Interviewer: The target is a bacterial DUF4440 domain-containing protein: MSTTETSAKDEAAIKAVMTTFAEAWNAKDAEHLATLFAEDIDFVDVLGRWYKGRTEAKQGHAQALASFLSDNQMTITDTQIKFLTPDVAVAHTTWETTGQKSPDEVHRIENIGVWTAVTTRKENTWQITAFHNTGTVPLSD

The starting design is a 93-residue minibinder: MIEKLKIKSDELLDDVDIEVEEAGKKYILKGSKIEVRKLKSGKYALILYLLFENDDFLIYGSMPFILKSEEDVEAFIEWYIKYLKEGKFPMFV

Predicted starting complex, target first:
Amino acid sequence: MSTTETSAKDEAAIKAVMTTFAEAWNAKDAEHLATLFAEDIDFVDVLGRWYKGRTEAKQGHAQALASFLSDNQMTITDTQIKFLTPDVAVAHTTWETTGQKSPDEVHRIENIGVWTAVTTRKENTWQITAFHNTGTVPLSD
Amino acid sequence: MIEKLKIKSDELLDDVDIEVEEAGKKYILKGSKIEVRKLKSGKYALILYLLFENDDFLIYGSMPFILKSEEDVEAFIEWYIKYLKEGKFPMFV
Repeated sequence: MSTTETSAKDEAAIKAVMTTFAEAWNAKDAEHLATLFAEDIDFVDVLGRWYKGRTEAKQGHAQALASFLSDNQMTITDTQIKFLTPDVAVAHTTWETTGQKSPDEVHRIENIGVWTAVTTRKENTWQITAFHNTGTVPLSD
Repeated sequence: MIEKLKIKSDELLDDVDIEVEEAGKKYILKGSKIEVRKLKSGKYALILYLLFENDDFLIYGSMPFILKSEEDVEAFIEWYIKYLKEGKFPMFV
């Protein structure tokens, strides 16, 4: 019997975690964002900085979203999921951001990238247990 | 085919010692490099390369940005250098 069986419900729930990430980000709501994290999350940001635990990850996002990223808007463009067990899945999510302005500029800055998220199910909810983000550049239109 | 323009910022490649603190952790930005590439879309990729130091590690990271024009690229570079000269580093996530 395969331990990698999945359900459409679980796949939809994991995708909802990723879209909720963007919703909390866009609302600048670090408290809501942190509810998506396991208590002992390992969070590696786009610059390779490693936050250990939900509290550190929340604080880092709260600081950034209140300052440099306050005008930044995130969209999830795709999420692909591989179940390792019924309760453990690896998601790769592509994201885009827009609307970022420098403090003395009106120019829009766009970022795109992909993150790897290890998600785990606990008490019928999916949380992010490990996270690693990477910026990318499209080679074509 | 990708058309490439490479810009290197000579003034901040080494000996940038800007302390950054986030979530109670300290990092020192030791160096930065900027690369610019023109994309087929007519937009520009601006890539920041960053060398961070914390208590235990030297961390090499990069962060790409997409900008619509050469004017936006020039404005970004001027802003970034000004920000670093003020002893600040913009927080990216």

Where do they meet?

Designer: The site includes the target's hydrophobic Leu47, Phe68, Ile109 and Val137, alongside polar Arg49, Tyr51 and His107. All structures and binding effects here are computed estimates, untested by experiment.

Interviewer: Each substitution is in the binder, and each variant is compared with the parent sequence, the best so far. What about proline 64 to arginine?

Designer: Pro64 rests against the target's Gly135, Thr136 and Val137, and its backbone hydrogen-bonds to Asn111. Predicted binding is weaker, with no reliable placement. A long, charged side chain probably fits poorly there.

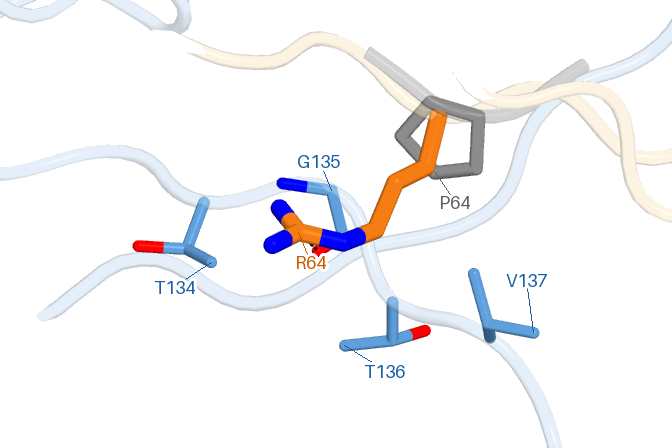
Proline 64 to arginine near target Gly135 and Val137, with the old side chain gray, the new orange and target residues blue. Each close-up shows one of several predicted models, with close polar atoms joined by dashes; the text counts only contacts that most of the models share.

Interviewer: And glutamate 22 to asparagine, lysine 40 to proline, phenylalanine 52 to methionine and phenylalanine 89 to tyrosine?

Designer: Glu22 bonds with the target's Arg49 and Tyr51, Lys40 grazes Leu139 and Asp141, and both phenylalanines touch Leu47. This is expected to be a weaker binder. Its position is uncertain, and no single substitution can be blamed.

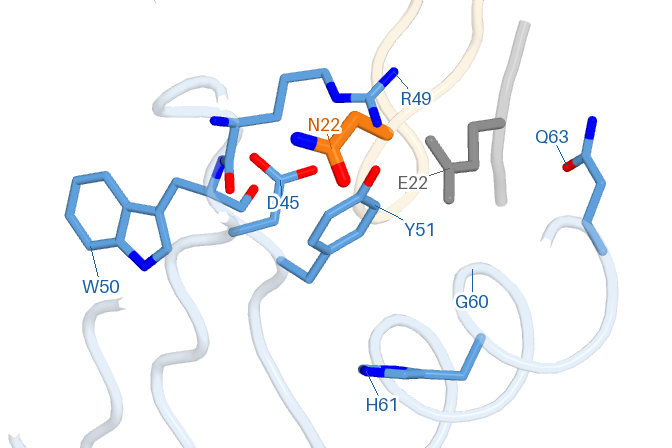
Glutamate 22 to asparagine, overlaid on the parent's pose, near target Arg49 and Tyr51.

Interviewer: Methionine 91 to asparagine?

Designer: This loop methionine touches the target's Ala64. Predicted binding is stronger, so Asn91 is carried forward. It hydrogen-bonds to the target's Arg49, suggesting that an amide suits this partly polar spot. The binder's Lys25 also gains a bond to the target's Trp50 backbone.

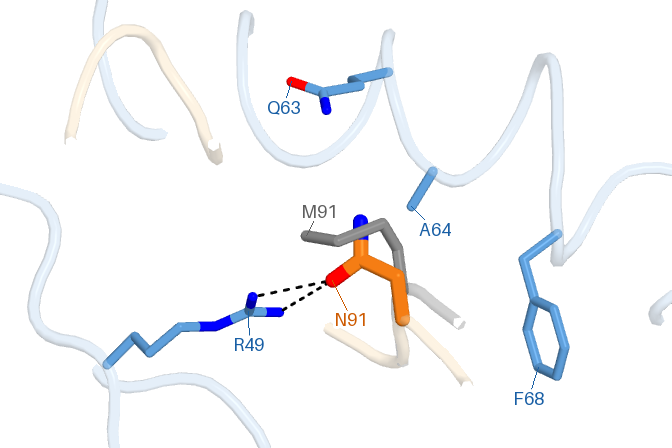
Methionine 91 to asparagine near target Arg49 and Ala64.

Interviewer: What of alanine 23 to tyrosine, proline 64 to histidine, isoleucine 66 to arginine and phenylalanine 92 to glutamine?

Designer: Ala23 meets the target's Tyr51 and Glu56, Pro64 meets Gly135 through Val137, Ile66 meets Ile112, and Phe92 meets Leu47 and Phe68. Predicted binding is much weaker, without a dependable pose. Losing several nonpolar contacts together may explain it.

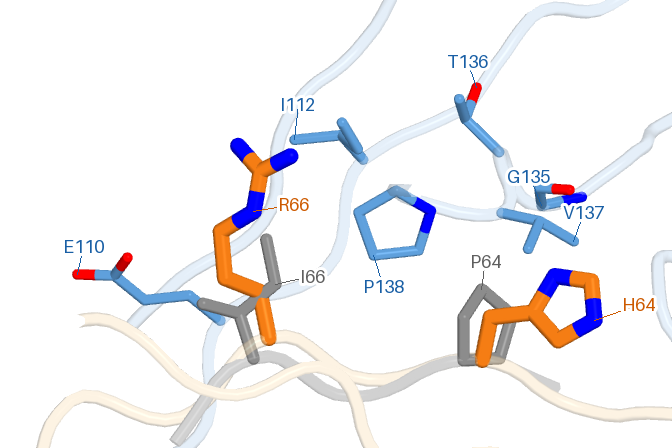
Proline 64 to histidine and isoleucine 66 to arginine near target Ile112 and Val137.

Interviewer: Asparagine 91 to glutamine?

Designer: Asn91 has that bond to the target's Arg49. Predicted binding is about unchanged, and asparagine stays. The longer amide bonds to the target's Gln63 and touches Ala64, apparently an even trade.

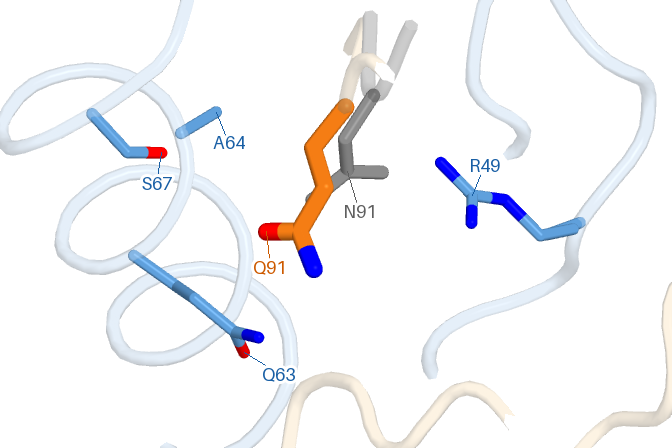
Asparagine 91 to glutamine near target Arg49 and Gln63.

Interviewer: How about glutamate 22 to isoleucine, leucine 39 to arginine, methionine 63 to valine and asparagine 91 to glutamate?

Designer: Glu22 and Asn91 bond to the target's Arg49, Leu39 touches Val137, and Met63 touches Val46 and Asn111. A much weaker binder is expected, with no clear placement. Isoleucine cannot keep the side-chain bonds of Glu22, though any of the four could contribute.

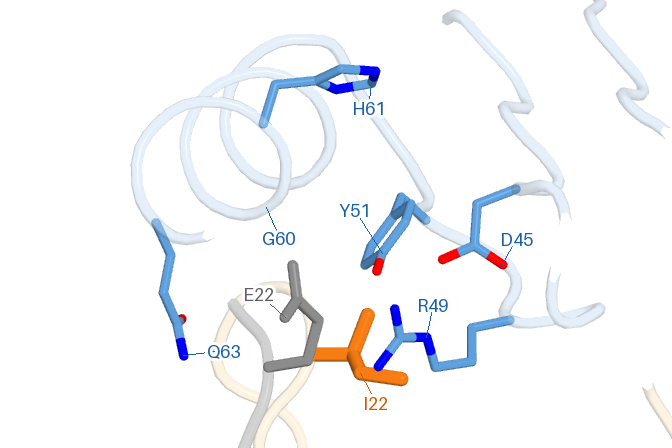
Glutamate 22 to isoleucine, overlaid on the parent's pose, near target Arg49 and Tyr51.

Interviewer: Phenylalanine 52 to arginine?

Designer: This strand residue lies against the target's Leu47. Predicted binding is far weaker, and no trustworthy pose emerges. A charge beside that hydrophobic leucine is probably costly.

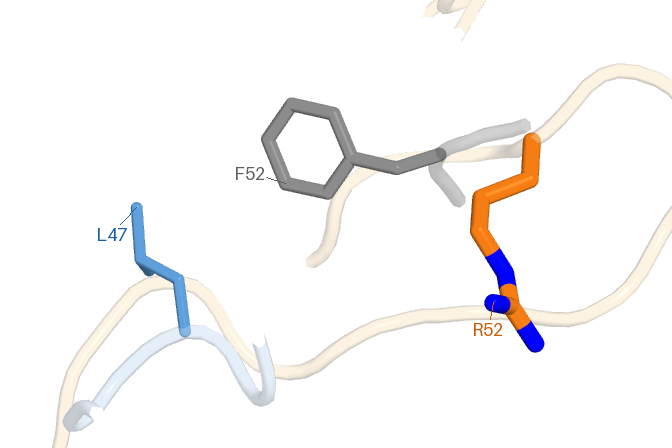
Phenylalanine 52 to arginine, overlaid on the parent's pose, near target Leu47.

Interviewer: Aspartate 72 to alanine?

Designer: Asp72, in the binder's helix, hydrogen-bonds to the target's His107. The variant is expected to be a stronger binder and becomes the parent sequence. Alanine still touches His107, and the binder's Phe65 now reaches the target's Phe68. Alanine favors helices and avoids burying a charge, which may outweigh the lost bond.

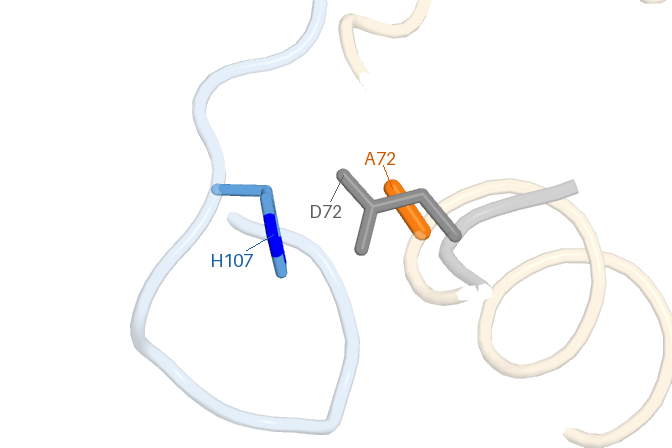
Aspartate 72 to alanine near target His107.

Interviewer: Glutamate 22 to glutamine?

Designer: Glu22, on a strand, forms a salt bridge with the target's Arg49 and a hydrogen bond with Tyr51. Predicted binding is essentially level, so the parent sequence stands. Glutamine keeps the Tyr51 bond and adds one to the target's Gly60 backbone, perhaps offsetting the lost bridge.

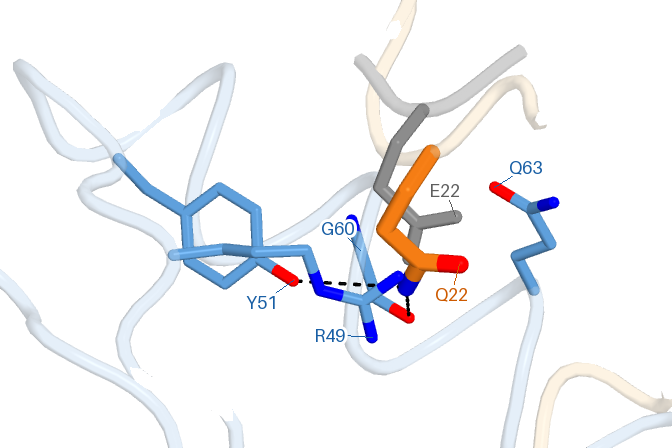
Glutamate 22 to glutamine near target Arg49, Tyr51 and Gly60.

Interviewer: Take alanine 23 to isoleucine, glycine 61 to glutamine, serine 69 to aspartate and proline 90 to glycine.

Designer: In that order, the old residues touch the target's Glu56, brush Leu47, hydrogen-bond to His107 and contact Phe68. Predicted binding is much weaker, with the pose unresolved. Crowding or altered backbone flexibility could be responsible.

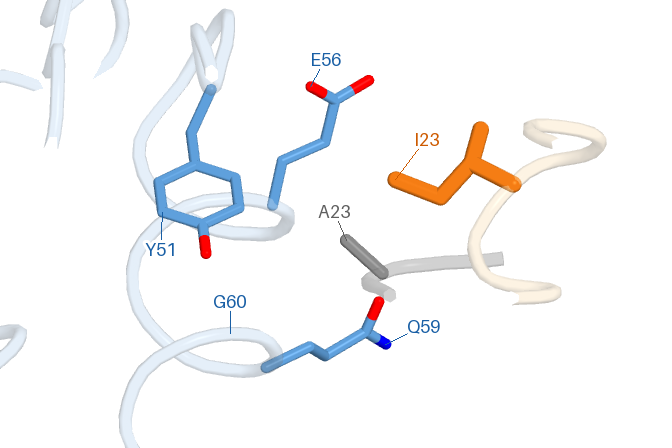
Alanine 23 to isoleucine, overlaid on the parent's pose, near target Tyr51 and Glu56.

Interviewer: And lysine 4 to methionine, valine 20 to asparagine, glutamate 22 to glutamine and phenylalanine 65 to methionine?

Designer: Lys4 and Val20 make no lasting target contact. Glu22 bonds to the target's Arg49 and Tyr51, and Phe65 touches Phe68 and Ile109. Predicted binding is stronger, and all four are kept. Asn20 bonds to the target's Arg49, Gln22 bonds to Tyr51 and Gly60, Met65 retains Ile109, and Met4 stays clear. Gln22 alone makes little difference, so the gain probably involves the others.

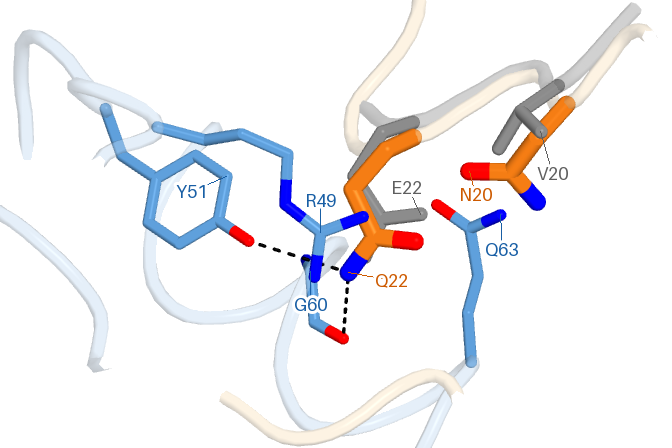
Glutamate 22 to glutamine and valine 20 to asparagine near target Arg49 and Tyr51.

Interviewer: Serine 69 to proline?

Designer: This loop serine only skims the target's His107. The variant is expected to be a far weaker binder, lacking a reliable pose. So faint a contact explains little, but proline may distort the loop.

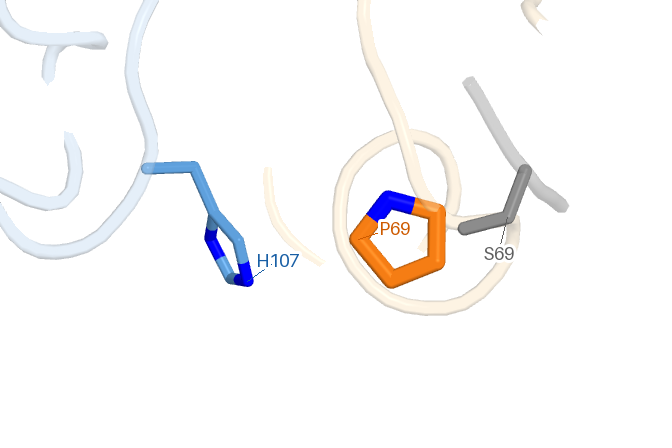
Serine 69 to proline near target His107.

Interviewer: What about lysine 43 to isoleucine, isoleucine 66 to arginine, phenylalanine 76 to tyrosine and asparagine 91 to valine?

Designer: Lys43 grazes the target's Glu110, Ile66 nestles among Ile112, Val137 and Pro138, Phe76 touches Ile109, and Asn91 bonds to Arg49. Predicted binding is much weaker, and the placement is uncertain. Arginine seems ill-suited to the nonpolar surroundings of position 66, but it never appears alone.

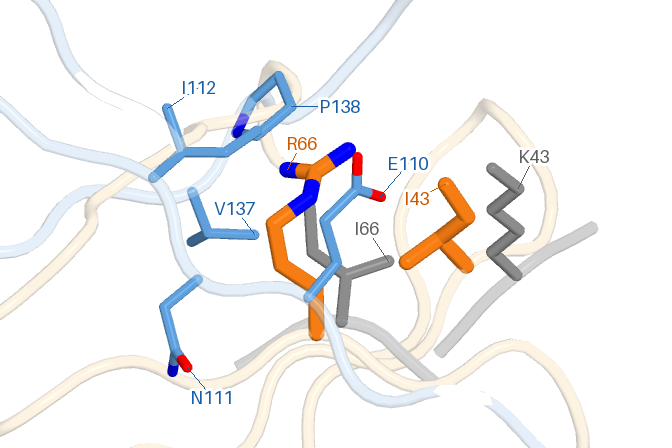
Isoleucine 66 to arginine and lysine 43 to isoleucine, overlaid on the parent's pose, near target Glu110 and Ile112.

Interviewer: Proline 64 to isoleucine?

Designer: Pro64 still covers the target's Gly135 through Val137. A weaker binder is expected. Isoleucine keeps the backbone bond to the target's Asn111 but loses Gly135. Since arginine also sets the design back, proline's compact ring probably matters.

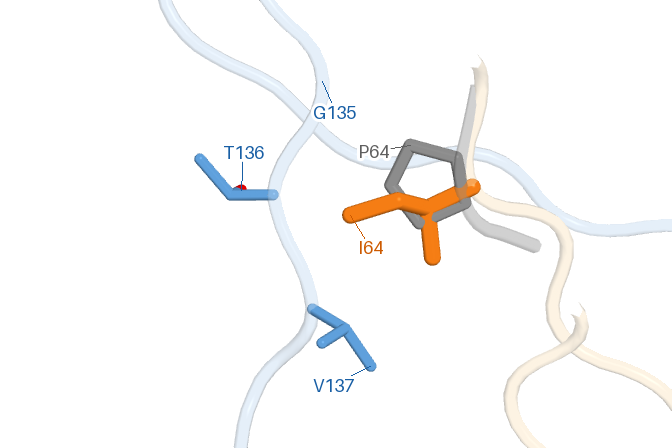
Proline 64 to isoleucine near target Gly135, Thr136 and Val137.

Interviewer: Lysine 68 to arginine?

Designer: This loop lysine has no consistent target partner. Predicted binding hardly moves, so lysine remains. Arginine reaches the target's Arg108, where like charges may cancel the benefit of contact.

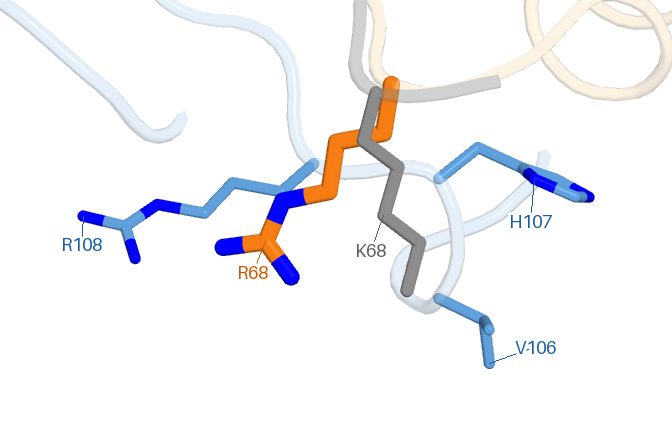
Lysine 68 to arginine near target Arg108.

Interviewer: Leucine 39 to lysine?

Designer: Leu39, on a strand, leans against the target's Val137. Predicted binding is stronger, and Lys39 joins the parent sequence. It hydrogen-bonds to the backbone of the target's Pro138, which is plausibly worth more than the old nonpolar contact.

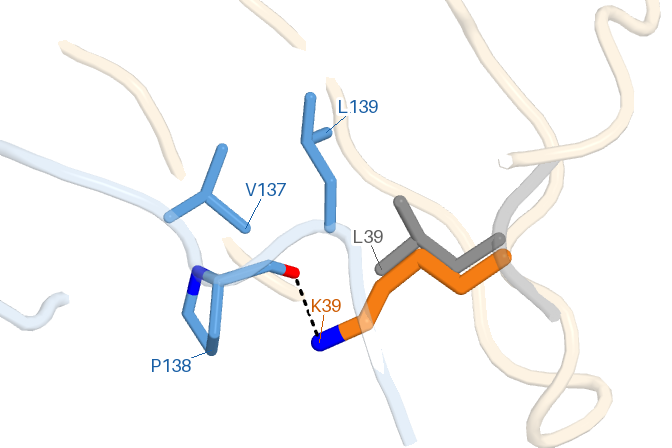
Leucine 39 to lysine near target Val137 and Pro138.

Interviewer: And serine 69 to proline in this parent sequence?

Designer: Ser69 again just brushes the target's His107. Predicted binding is far weaker. Proline touches His107, but despite some new contacts, the binder's Glu21, Ala45 and Phe52 lose the target's Gln63, Val137 and Leu47, respectively. A stiffened loop may shift the whole interface.

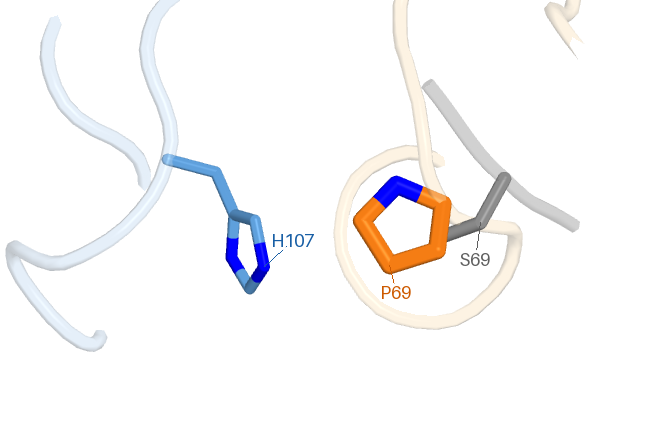
Serine 69 to proline beside target His107.

Interviewer: Proline 90 to leucine?

Designer: This loop proline sits against the target's Phe68. The variant is expected to be a much weaker binder. Leucine keeps that contact, while the binder's Asn91 loses its own with Phe68. That hardly explains so large a drop, so proline may be shaping the binder's tail.

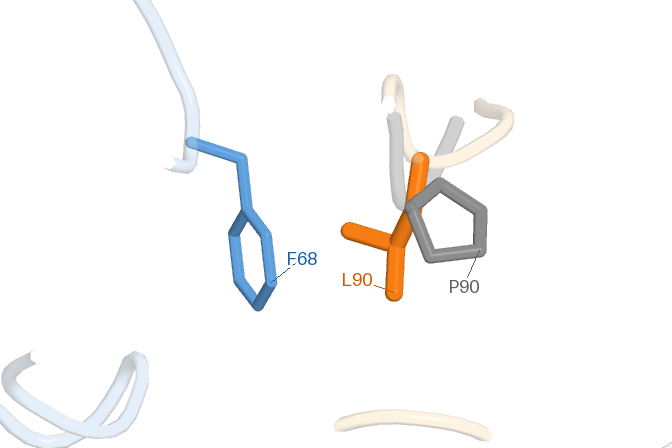
Proline 90 to leucine near target Phe68.

Interviewer: Which design is best overall?

Designer: The one completed by Lys39, with a confidently modeled interface and far stronger predicted binding than the start: MIEMLKIKSDELLDDVDIENEQAGKKYILKGSKIEVRKKKSGKYALILYLLFENDDFLIYGSMPMILKSEEAVEAFIEWYIKYLKEGKFPNFV

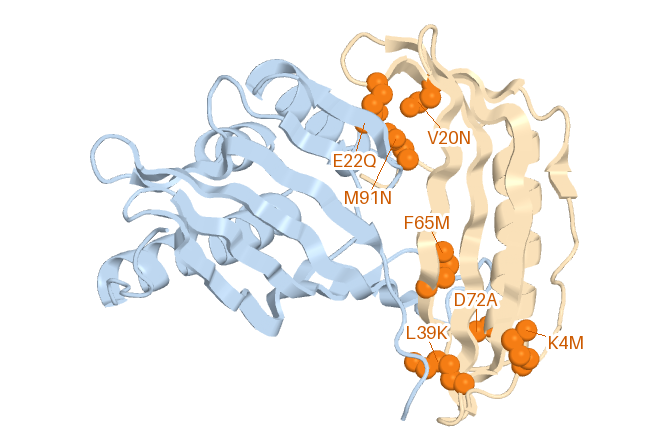
The final complex, with the target pale blue, the binder pale orange and side chains differing from the start as orange spheres.

Interviewer: What does this target want from a binder?

Designer: The predictions favor a nonpolar core: binder Phe52 and Phe92 against target Leu47, Met65 and Phe76 against Ile109, Pro64 against Gly135 through Val137, and Pro90 against Phe68. The backbones of binder residues 64 and 66 bond to target Asn111 and Glu110.

Around that core, they favor an amide at binder position 91, glutamate or glutamine at 22 for target Tyr51, lysine at 39 for the Pro138 backbone, and alanine at 72 beside His107. They argue against arginine at 52, proline at 69, and replacing the prolines at 64 and 90.